# Mutating an antibody against acylphosphatase

A phenylalanine sits in a loop of acylphosphatase, just ahead of a helix that carries an arginine. The binder facing this site is an antibody Fv. All structures and binding changes described here are computational predictions, not observations.

Target: MKRVRIYVSGLVQGVFYRANAQKEAQRLRVTGYVKNLHDGRVEAVIEGEDICVNKMIQWCEVGPKYARVDKVELINEHYNGEFKDFSIK

Starting antibody: VH: QVQLQESGPGLVKPSETLSLTCTVSGGSVSSSGSYWGWIRQPPGKGLEWIGSIYYNGFTAYNPSLKSRVTISVDTSKNQFSLKMNSMTAADTAVYYCARNLEEDDDSGSDGAGPPFAYWGQGTLVTVSS VL: QSALTQPPSVSGAPGQRVAISCTGSSAIIDPGNKVHWYQQLPRTAPKLLIYGGSKRPSGVPDRFSGSQSGTSASLVITGLQPEDEADYFCQSGDIDEFAGVFGTGTKVTVL

Structure prediction before any mutation:
Amino acid sequence: MKRVRIYVSGLVQGVFYRANAQKEAQRLRVTGYVKNLHDGRVEAVIEGEDICVNKMIQWCEVGPKYARVDKVELINEHYNGEFKDFSIK
Amino acid sequence: QVQLQESGPGLVKPSETLSLTCTVSGGSVSSSGSYWGWIRQPPGKGLEWIGSIYYNGFTAYNPSLKSRVTISVDTSKNQFSLKMNSMTAADTAVYYCARNLEEDDDSGSDGAGPPFAYWGQGTLVTVSS
Amino acid sequence: QSALTQPPSVSGAPGQRVAISCTGSSAIIDPGNKVHWYQQLPRTAPKLLIYGGSKRPSGVPDRFSGSQSGTSASLVITGLQPEDEADYFCQSGDIDEFAGVFGTGTKVTVL
């Protein structure tokens, strides 16, 4: 089990990034949230099994069809089991 | 409070270009998280989404209209606009401009499907020779 | 043609409960792509009635409620009033087409 916080830069807002992220997180059985930031980035917090979280990070590096992901910043955090689902904020 | 007002011609000849402008007051077209939409309604019929522009400039269009529609923003005038080429009688409708509800947690909307909370009064556009 | 289907009409007597369905594909209705509802009185702009599947904007009476499950959403009006006679539209986005989608519309008649 691990927890990561990521910040995604590029053309990532207004392109269904958050909706597609939630769909993929449900498929991968990870929990957390995804949020649009006022500076134009997307923030996600992802908790779950190490291999599933790694797959979710790989998805976030690509994003949905119309997204252009320029950078993903990753911060490891302590796993807390904080979330019951993966929500859009 | 944000207010929207459509302006433009009420009569357009077949094959010509419709140009409508939405003037925004009580808020900015550049507000973080804002979606600005155009929706139309033929008389006695349902609502049809034409397209939207997000505050960062990303634009989405109805696939059936995409080849002839352009939505743009003029930040200096606090306006956004619709151009629709090659008008036909089937394009006769009331045209509305709209803005999304300010996002809160778990609203579930992203991209082209936000809840539209602010609407103009609508302007009838008739396509007739 | 709309990818969100509603019944063309429903009716009820004052005080009764009516429900309006809204159905689409999983690209249009799912937990991350929630349904919104609009009321449109004659000759007026649509008014946002329900957003995020079940939330009410300020000023909307609690006799209006929304829910969604699977690829369907529902608007319920309890205690039906004469002023509820209007057209009702559901709305969401199509994730695959990157397009906004309005439902086909439902006329509510109060008997």

Residues are numbered sequentially along each chain. Each variant is made from, and compared with, the current lead, which at first is the starting antibody.

## Heavy-chain Y54→R / light-chain G32→H

Q: How does heavy-chain Y54→R / light-chain G32→H fare?

A: It is a far poorer predicted binder, with no reliable placement on the target. In the lead, Y54 in CDR-H2 rests against target Q13 and G14 and hydrogen-bonds to N36, while the backbone of G32 in CDR-L1 bonds to target Q22. Losing the flat ring or crowding the glycine's position could each be responsible.

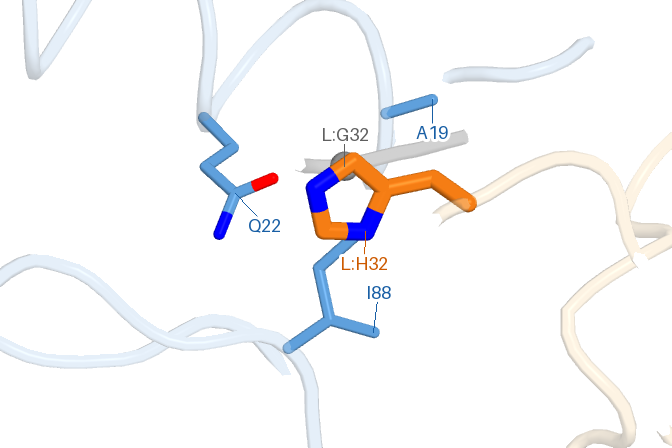
Light-chain G32→H near target A19, Q22 and I88, with the old side chain gray, the new one orange and target residues blue. Here and below, any dashes link polar atoms that lie close in one sampled model; the description keeps to bonds found in a majority of the models.

## Heavy-chain D110→R / light-chain F98→Y

Q: What follows from heavy-chain D110→R / light-chain F98→Y?

A: The pair is predicted to be severely damaging, and the binding pose becomes uncertain. D110 in CDR-H3 forms a salt bridge with target R18 and hydrogen-bonds to the backbone of Y17 and R18. F98 in CDR-L3 lies against target V15, F16, K65 and Y66. An arginine facing R18 plausibly repels it, though this variant cannot separate the mutations.

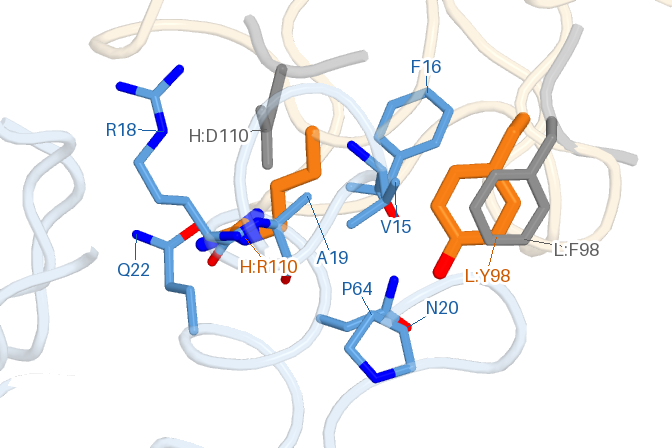
Heavy-chain D110→R / light-chain F98→Y, laid onto the lead's pose, near target V15, F16 and R18.

## Heavy-chain S32→R / G111→K

Q: What does heavy-chain S32→R / G111→K do?

A: It gives a much poorer predicted binder, without a dependable pose. S32 in CDR-H1 hydrogen-bonds to target H38, and G111 in CDR-H3 only grazes target G14 and F16. Long, positive side chains may fit badly at either position.

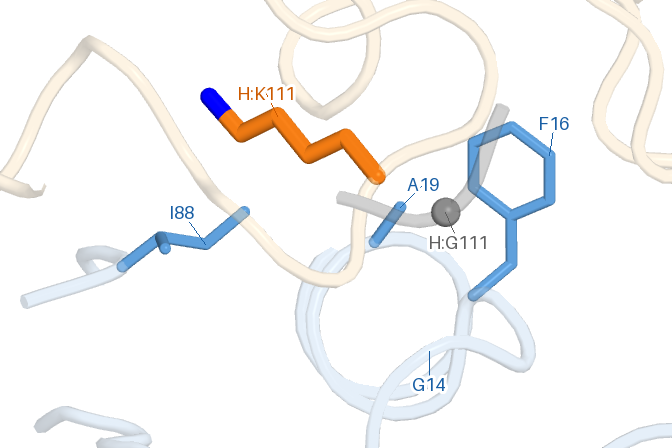
Heavy-chain G111→K, laid onto the lead's pose, near target G14, F16 and A19.

## Light-chain I95→F

Q: How does light-chain I95→F compare?

A: It is predicted to be tolerated, with no clear gain, so the lead stays. Isoleucine in CDR-L3 contacts target F16, and the larger ring also reaches N20. Heavy-chain D110 gains backbone bonds to target V15 and F16, but heavy-chain S109 loses its bond to R18 and light-chain G32 its bond to Q22. These changes may cancel out.

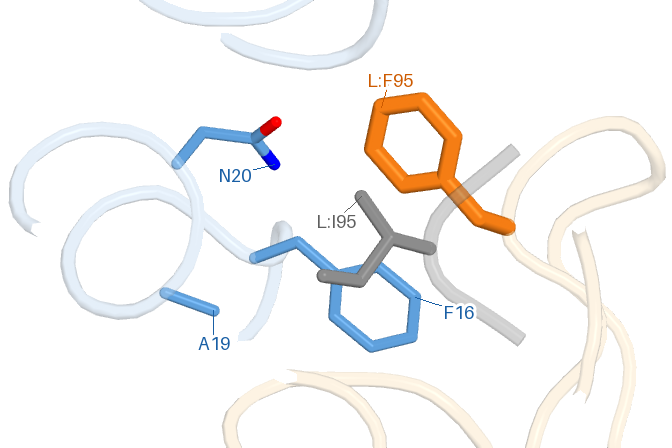
Light-chain I95→F beside target F16, A19 and N20.

## Heavy-chain D110→S

Q: What happens with heavy-chain D110→S?

A: Heavy damage is predicted, and the antibody cannot be placed reliably. Aspartate sits at the start of the target helix, where a negative charge suits both the free backbone NH groups and R18. Serine is shorter and neutral, so it probably cannot serve both. This single mutation marks D110 as a likely anchor.

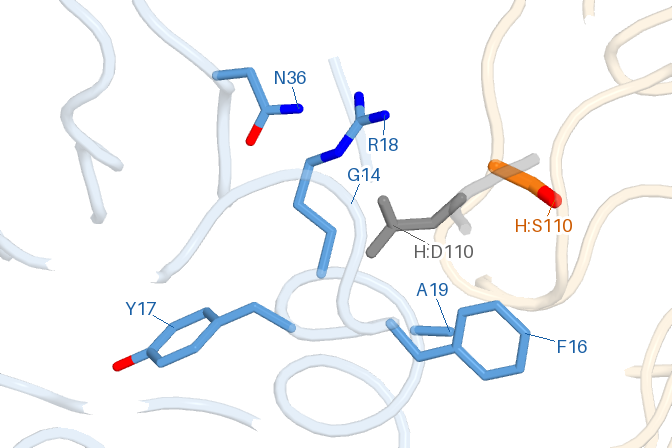
Heavy-chain D110→S near target F16, Y17, R18 and A19.

## Heavy-chain S32→F

Q: What is the effect of heavy-chain S32→F?

A: The variant is a better predicted binder and becomes the current lead. Serine's hydrogen bond to target H38 gives way to a ring lying across N36, L37 and H38, at the end of a strand. The broader coverage apparently outweighs that bond, along with contacts lost between heavy-chain F58 and target Y66 and between heavy-chain S109 and target R18.

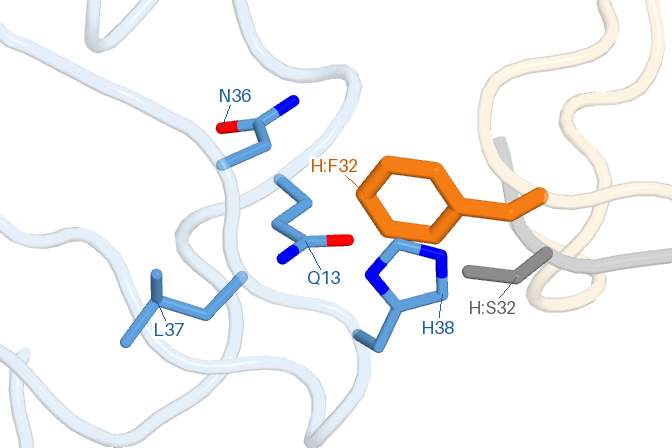
Heavy-chain S32→F beside target N36, L37 and H38.

## Light-chain I95→F with heavy-chain F32 present

Q: How does light-chain I95→F fare in this lead?

A: Here it is predicted to be advantageous, and it is kept. Where isoleucine meets target F16, the ring now also reaches N20, P64 and K65. The neighboring light-chain D96 gains a backbone bond to target Y66, although heavy-chain N56 loses its bond to Q13. Heavy-chain F32 may shift the pose enough for this ring to settle in, so a mutation's value can depend on its background.

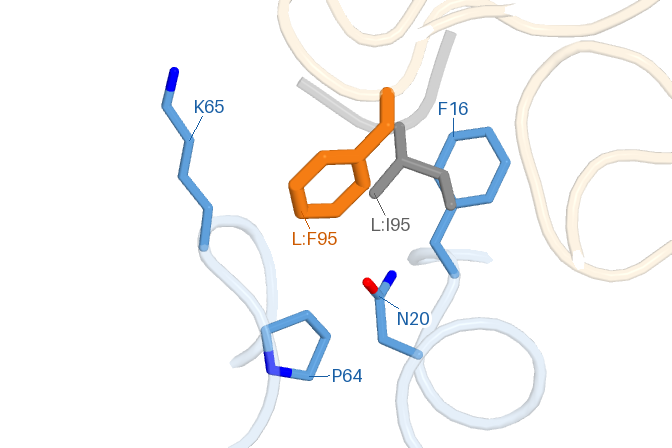
Light-chain I95→F among target F16, N20, P64 and K65.

## Heavy-chain G111→D

Q: What comes of heavy-chain G111→D?

A: The result is a poorer predicted binder. Aspartate presses against target F16, which glycine only brushes. Despite some new contacts around target Q13 and G14, heavy-chain D110 loses its bonds to the Y17 and A19 backbone, and heavy-chain D106 loses one to I88. A charged side chain here probably disturbs the loop holding the anchor.

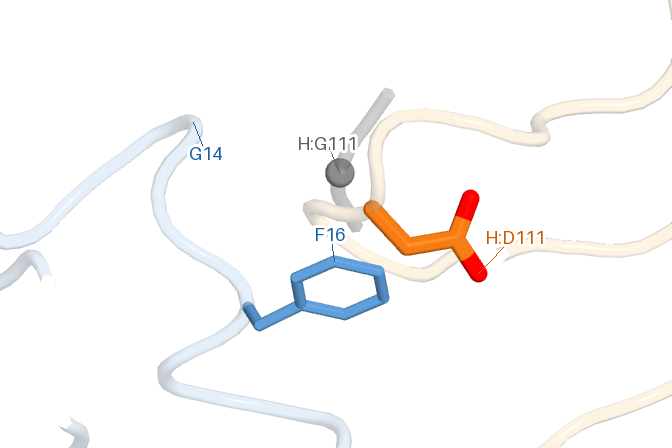
Heavy-chain G111→D beside target G14 and F16.

## Heavy-chain D106→V

Q: How does the lead respond to heavy-chain D106→V?

A: The mutation is predicted to be damaging. D106 in CDR-H3 hydrogen-bonds to target Q22 and the I88 backbone, whereas valine makes no lasting contact. The salt bridge from heavy-chain E103 to target R18 also disappears. Without a polar side chain, this stretch of loop may lose its tether.

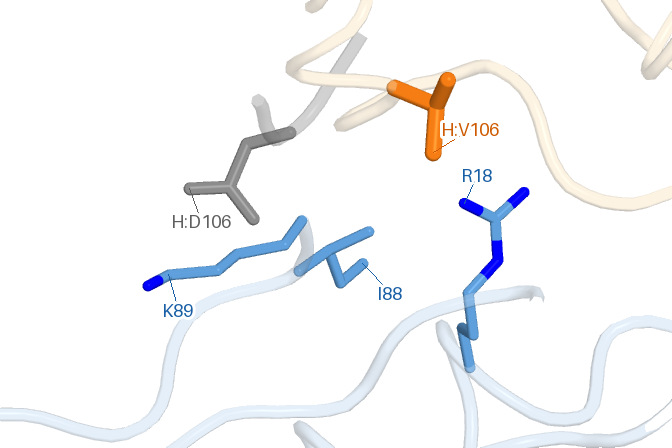
Heavy-chain D106→V, with the old binder laid onto the new pose, near target R18, I88 and K89.

## Heavy-chain F32→S / light-chain F98→Y

Q: What does heavy-chain F32→S / light-chain F98→Y bring?

A: It yields a far poorer predicted binder. Serine bonds to the target H38 backbone but gives up the ring's coverage of N36 to H38. Tyrosine keeps the contacts with target V15, F16 and Y66, adds K65 and bonds to the V15 backbone. Losing heavy-chain F32 is the likelier cause, given its earlier benefit.

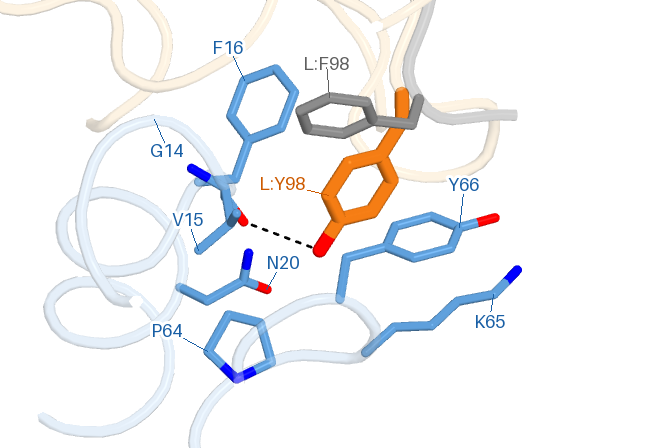
Light-chain F98→Y among target V15, F16, K65 and Y66.

## Light-chain F98→Y

Q: And light-chain F98→Y alone?

A: It is predicted to be tolerated, leaving the lead unchanged. The ring still meets target V15, F16 and Y66, and tyrosine adds a hydrogen bond to the G14 backbone for no net benefit. This supports attributing the preceding drop mainly to heavy-chain F32→S.

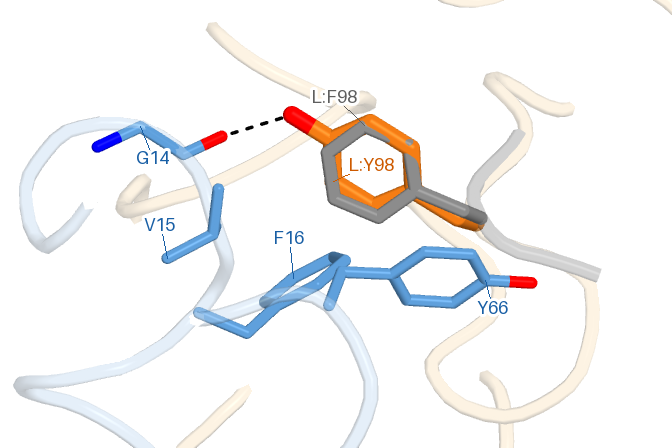
Light-chain F98→Y beside target G14, V15, F16 and Y66.

## Heavy-chain Y35→W

Q: What does heavy-chain Y35→W change?

A: It makes a better predicted binder, which takes over as the current lead. Tyrosine in CDR-H1 scarcely reaches target G14 in the previous lead, while tryptophan lies against it. Glycine leaves its backbone uncovered, and the wider ring likely fills the space above it.

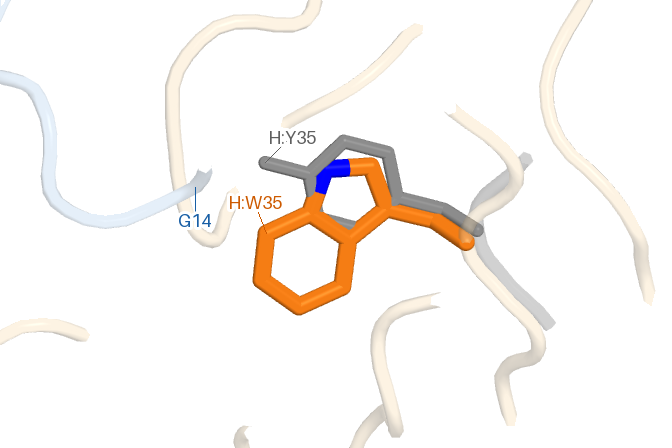
Heavy-chain Y35→W beside target G14.

## Light-chain P31→V / F98→L

Q: How does light-chain P31→V / F98→L turn out?

A: Together they are predicted to be advantageous, and both carry forward. Proline in CDR-L1 only skims target Q22 and Q26, whereas valine sits against Q22, K23 and Q26 along the helix. Leucine gives up target G14 but retains V15, F16 and Y66, suggesting that this patch does not require a ring. Neither mutation can be credited alone.

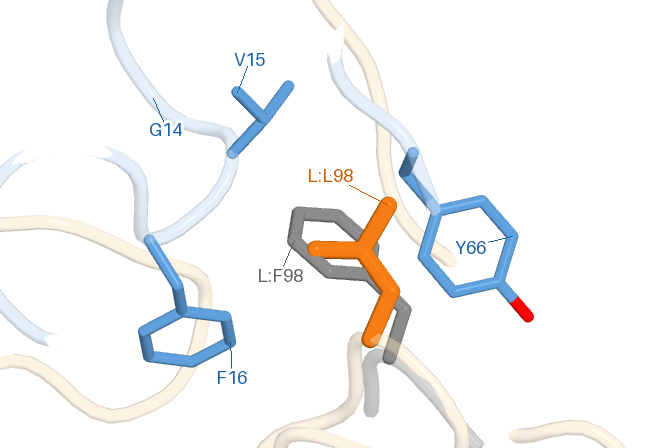
Light-chain F98→L near target G14, V15, F16 and Y66.

## Heavy-chain D106→G

Q: What results from heavy-chain D106→G?

A: This variant is a poorer predicted binder. Aspartate bonds to target Q22 and I88 and leans on S87, while glycine keeps only faint contact with I88. Light-chain V31 also slips off target Q26. As with valine, losing the polar tether is a reasonable explanation.

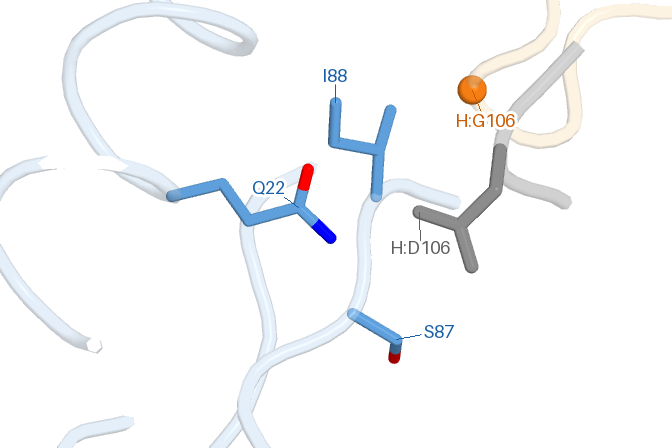
Heavy-chain D106→G near target Q22, S87 and I88.

## Heavy-chain F58→L / S109→W

Q: Where does heavy-chain F58→L / S109→W leave the design?

A: It is a better predicted binder and becomes the current lead. In CDR-H2, leucine keeps only target G14 of phenylalanine's contacts with L11, G14 and V15. In CDR-H3, serine grazes target R18, and tryptophan just brushes R18 and I88. Heavy-chain A112 now rests on target F16, but heavy-chain D106 loses its bonds to Q22 and I88, so those are not indispensable. The contacts do not explain the gain or assign it to either mutation.

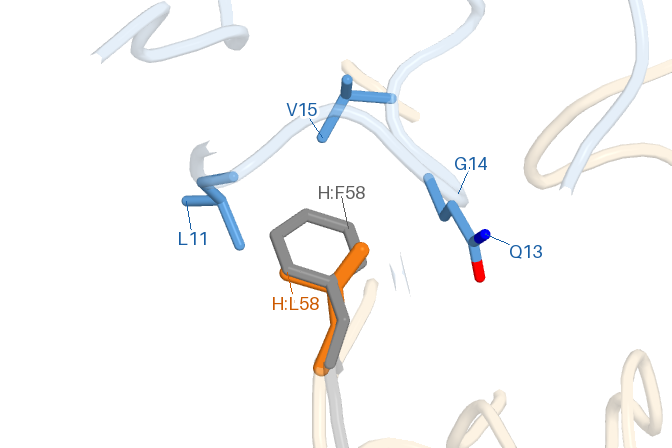
Heavy-chain F58→L near target L11, G14 and V15.

## Light-chain G93→R

Q: What is the outcome of light-chain G93→R?

A: It is predicted to be damaging. Arginine in CDR-L3 reaches target F16, which glycine hardly meets. However, heavy-chain A112 loses target F16, heavy-chain D110 loses A19, and light-chain D30 no longer rests against K23. The long, charged side chain seems to displace its neighbors.

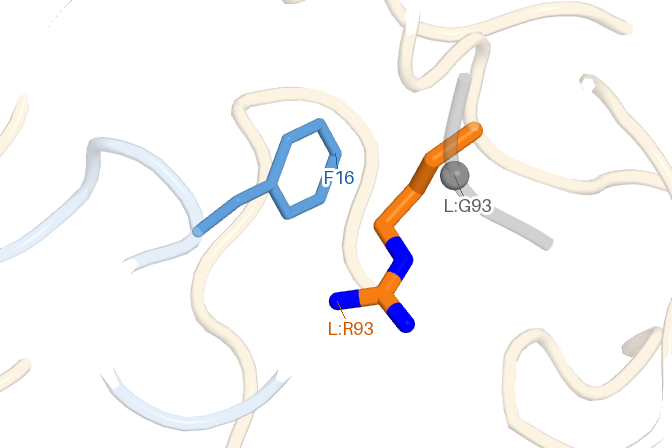
Light-chain G93→R beside target F16.

## Heavy-chain A112→Y

Q: How does heavy-chain A112→Y fare?

A: A far poorer predicted binder results. Tyrosine keeps alanine's contact with target F16, adds V15 and bonds to the G14 backbone. Yet heavy-chain D110 loses its bond to target Y17, light-chain D96 its bond to K65, and light-chain L98 its contact with V15. The ring is probably too large for this space.

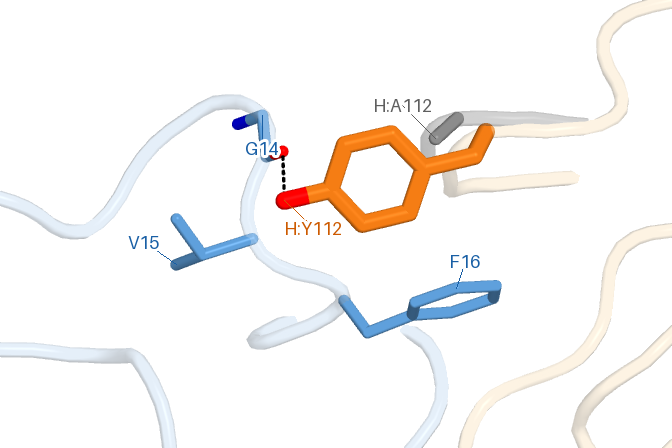
Heavy-chain A112→Y beside target G14, V15 and F16.

## The resulting antibody

The best design carries heavy-chain S32→F / Y35→W / F58→L / S109→W and light-chain P31→V / I95→F / F98→L. It is a far better predicted binder than the start, and its interface is modelled with confidence.

Final antibody: VH: QVQLQESGPGLVKPSETLSLTCTVSGGSVSSFGSWWGWIRQPPGKGLEWIGSIYYNGLTAYNPSLKSRVTISVDTSKNQFSLKMNSMTAADTAVYYCARNLEEDDDSGWDGAGPPFAYWGQGTLVTVSS VL: QSALTQPPSVSGAPGQRVAISCTGSSAIIDVGNKVHWYQQLPRTAPKLLIYGGSKRPSGVPDRFSGSQSGTSASLVITGLQPEDEADYFCQSGDFDELAGVFGTGTKVTVL

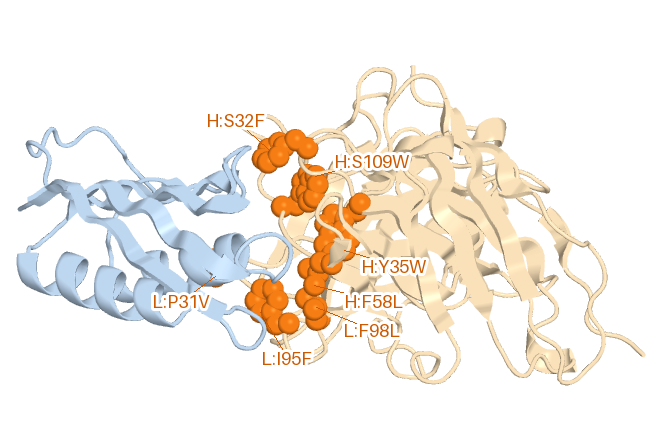
The whole final complex, with the target pale blue, the antibody pale orange and side chains that differ from the start as orange spheres.

## What this target wants

The predictions favor an aspartate at heavy-chain 110, pairing with target R18 and the backbone at the start of its helix. Around target F16, they favor hydrophobic side chains at light-chain 95 and 98: phenylalanine at 95 when heavy-chain F32 is present, and a ring or leucine at 98.

Aromatic rings suit heavy-chain 32, over target N36 to H38, and heavy-chain 35, over G14. The best design also retains heavy-chain Y54 and Y55 at target Q13, and salt bridges from heavy-chain E103 to target R18 and light-chain D30 to target K23. Aspartate is preferred to valine or glycine at heavy-chain 106.

The predictions disfavor removing the charge at heavy-chain 110, or putting bulky or charged side chains in place of heavy-chain G111, heavy-chain A112 or light-chain G93. At those small positions beside target F16, added contact tends to cost existing interactions.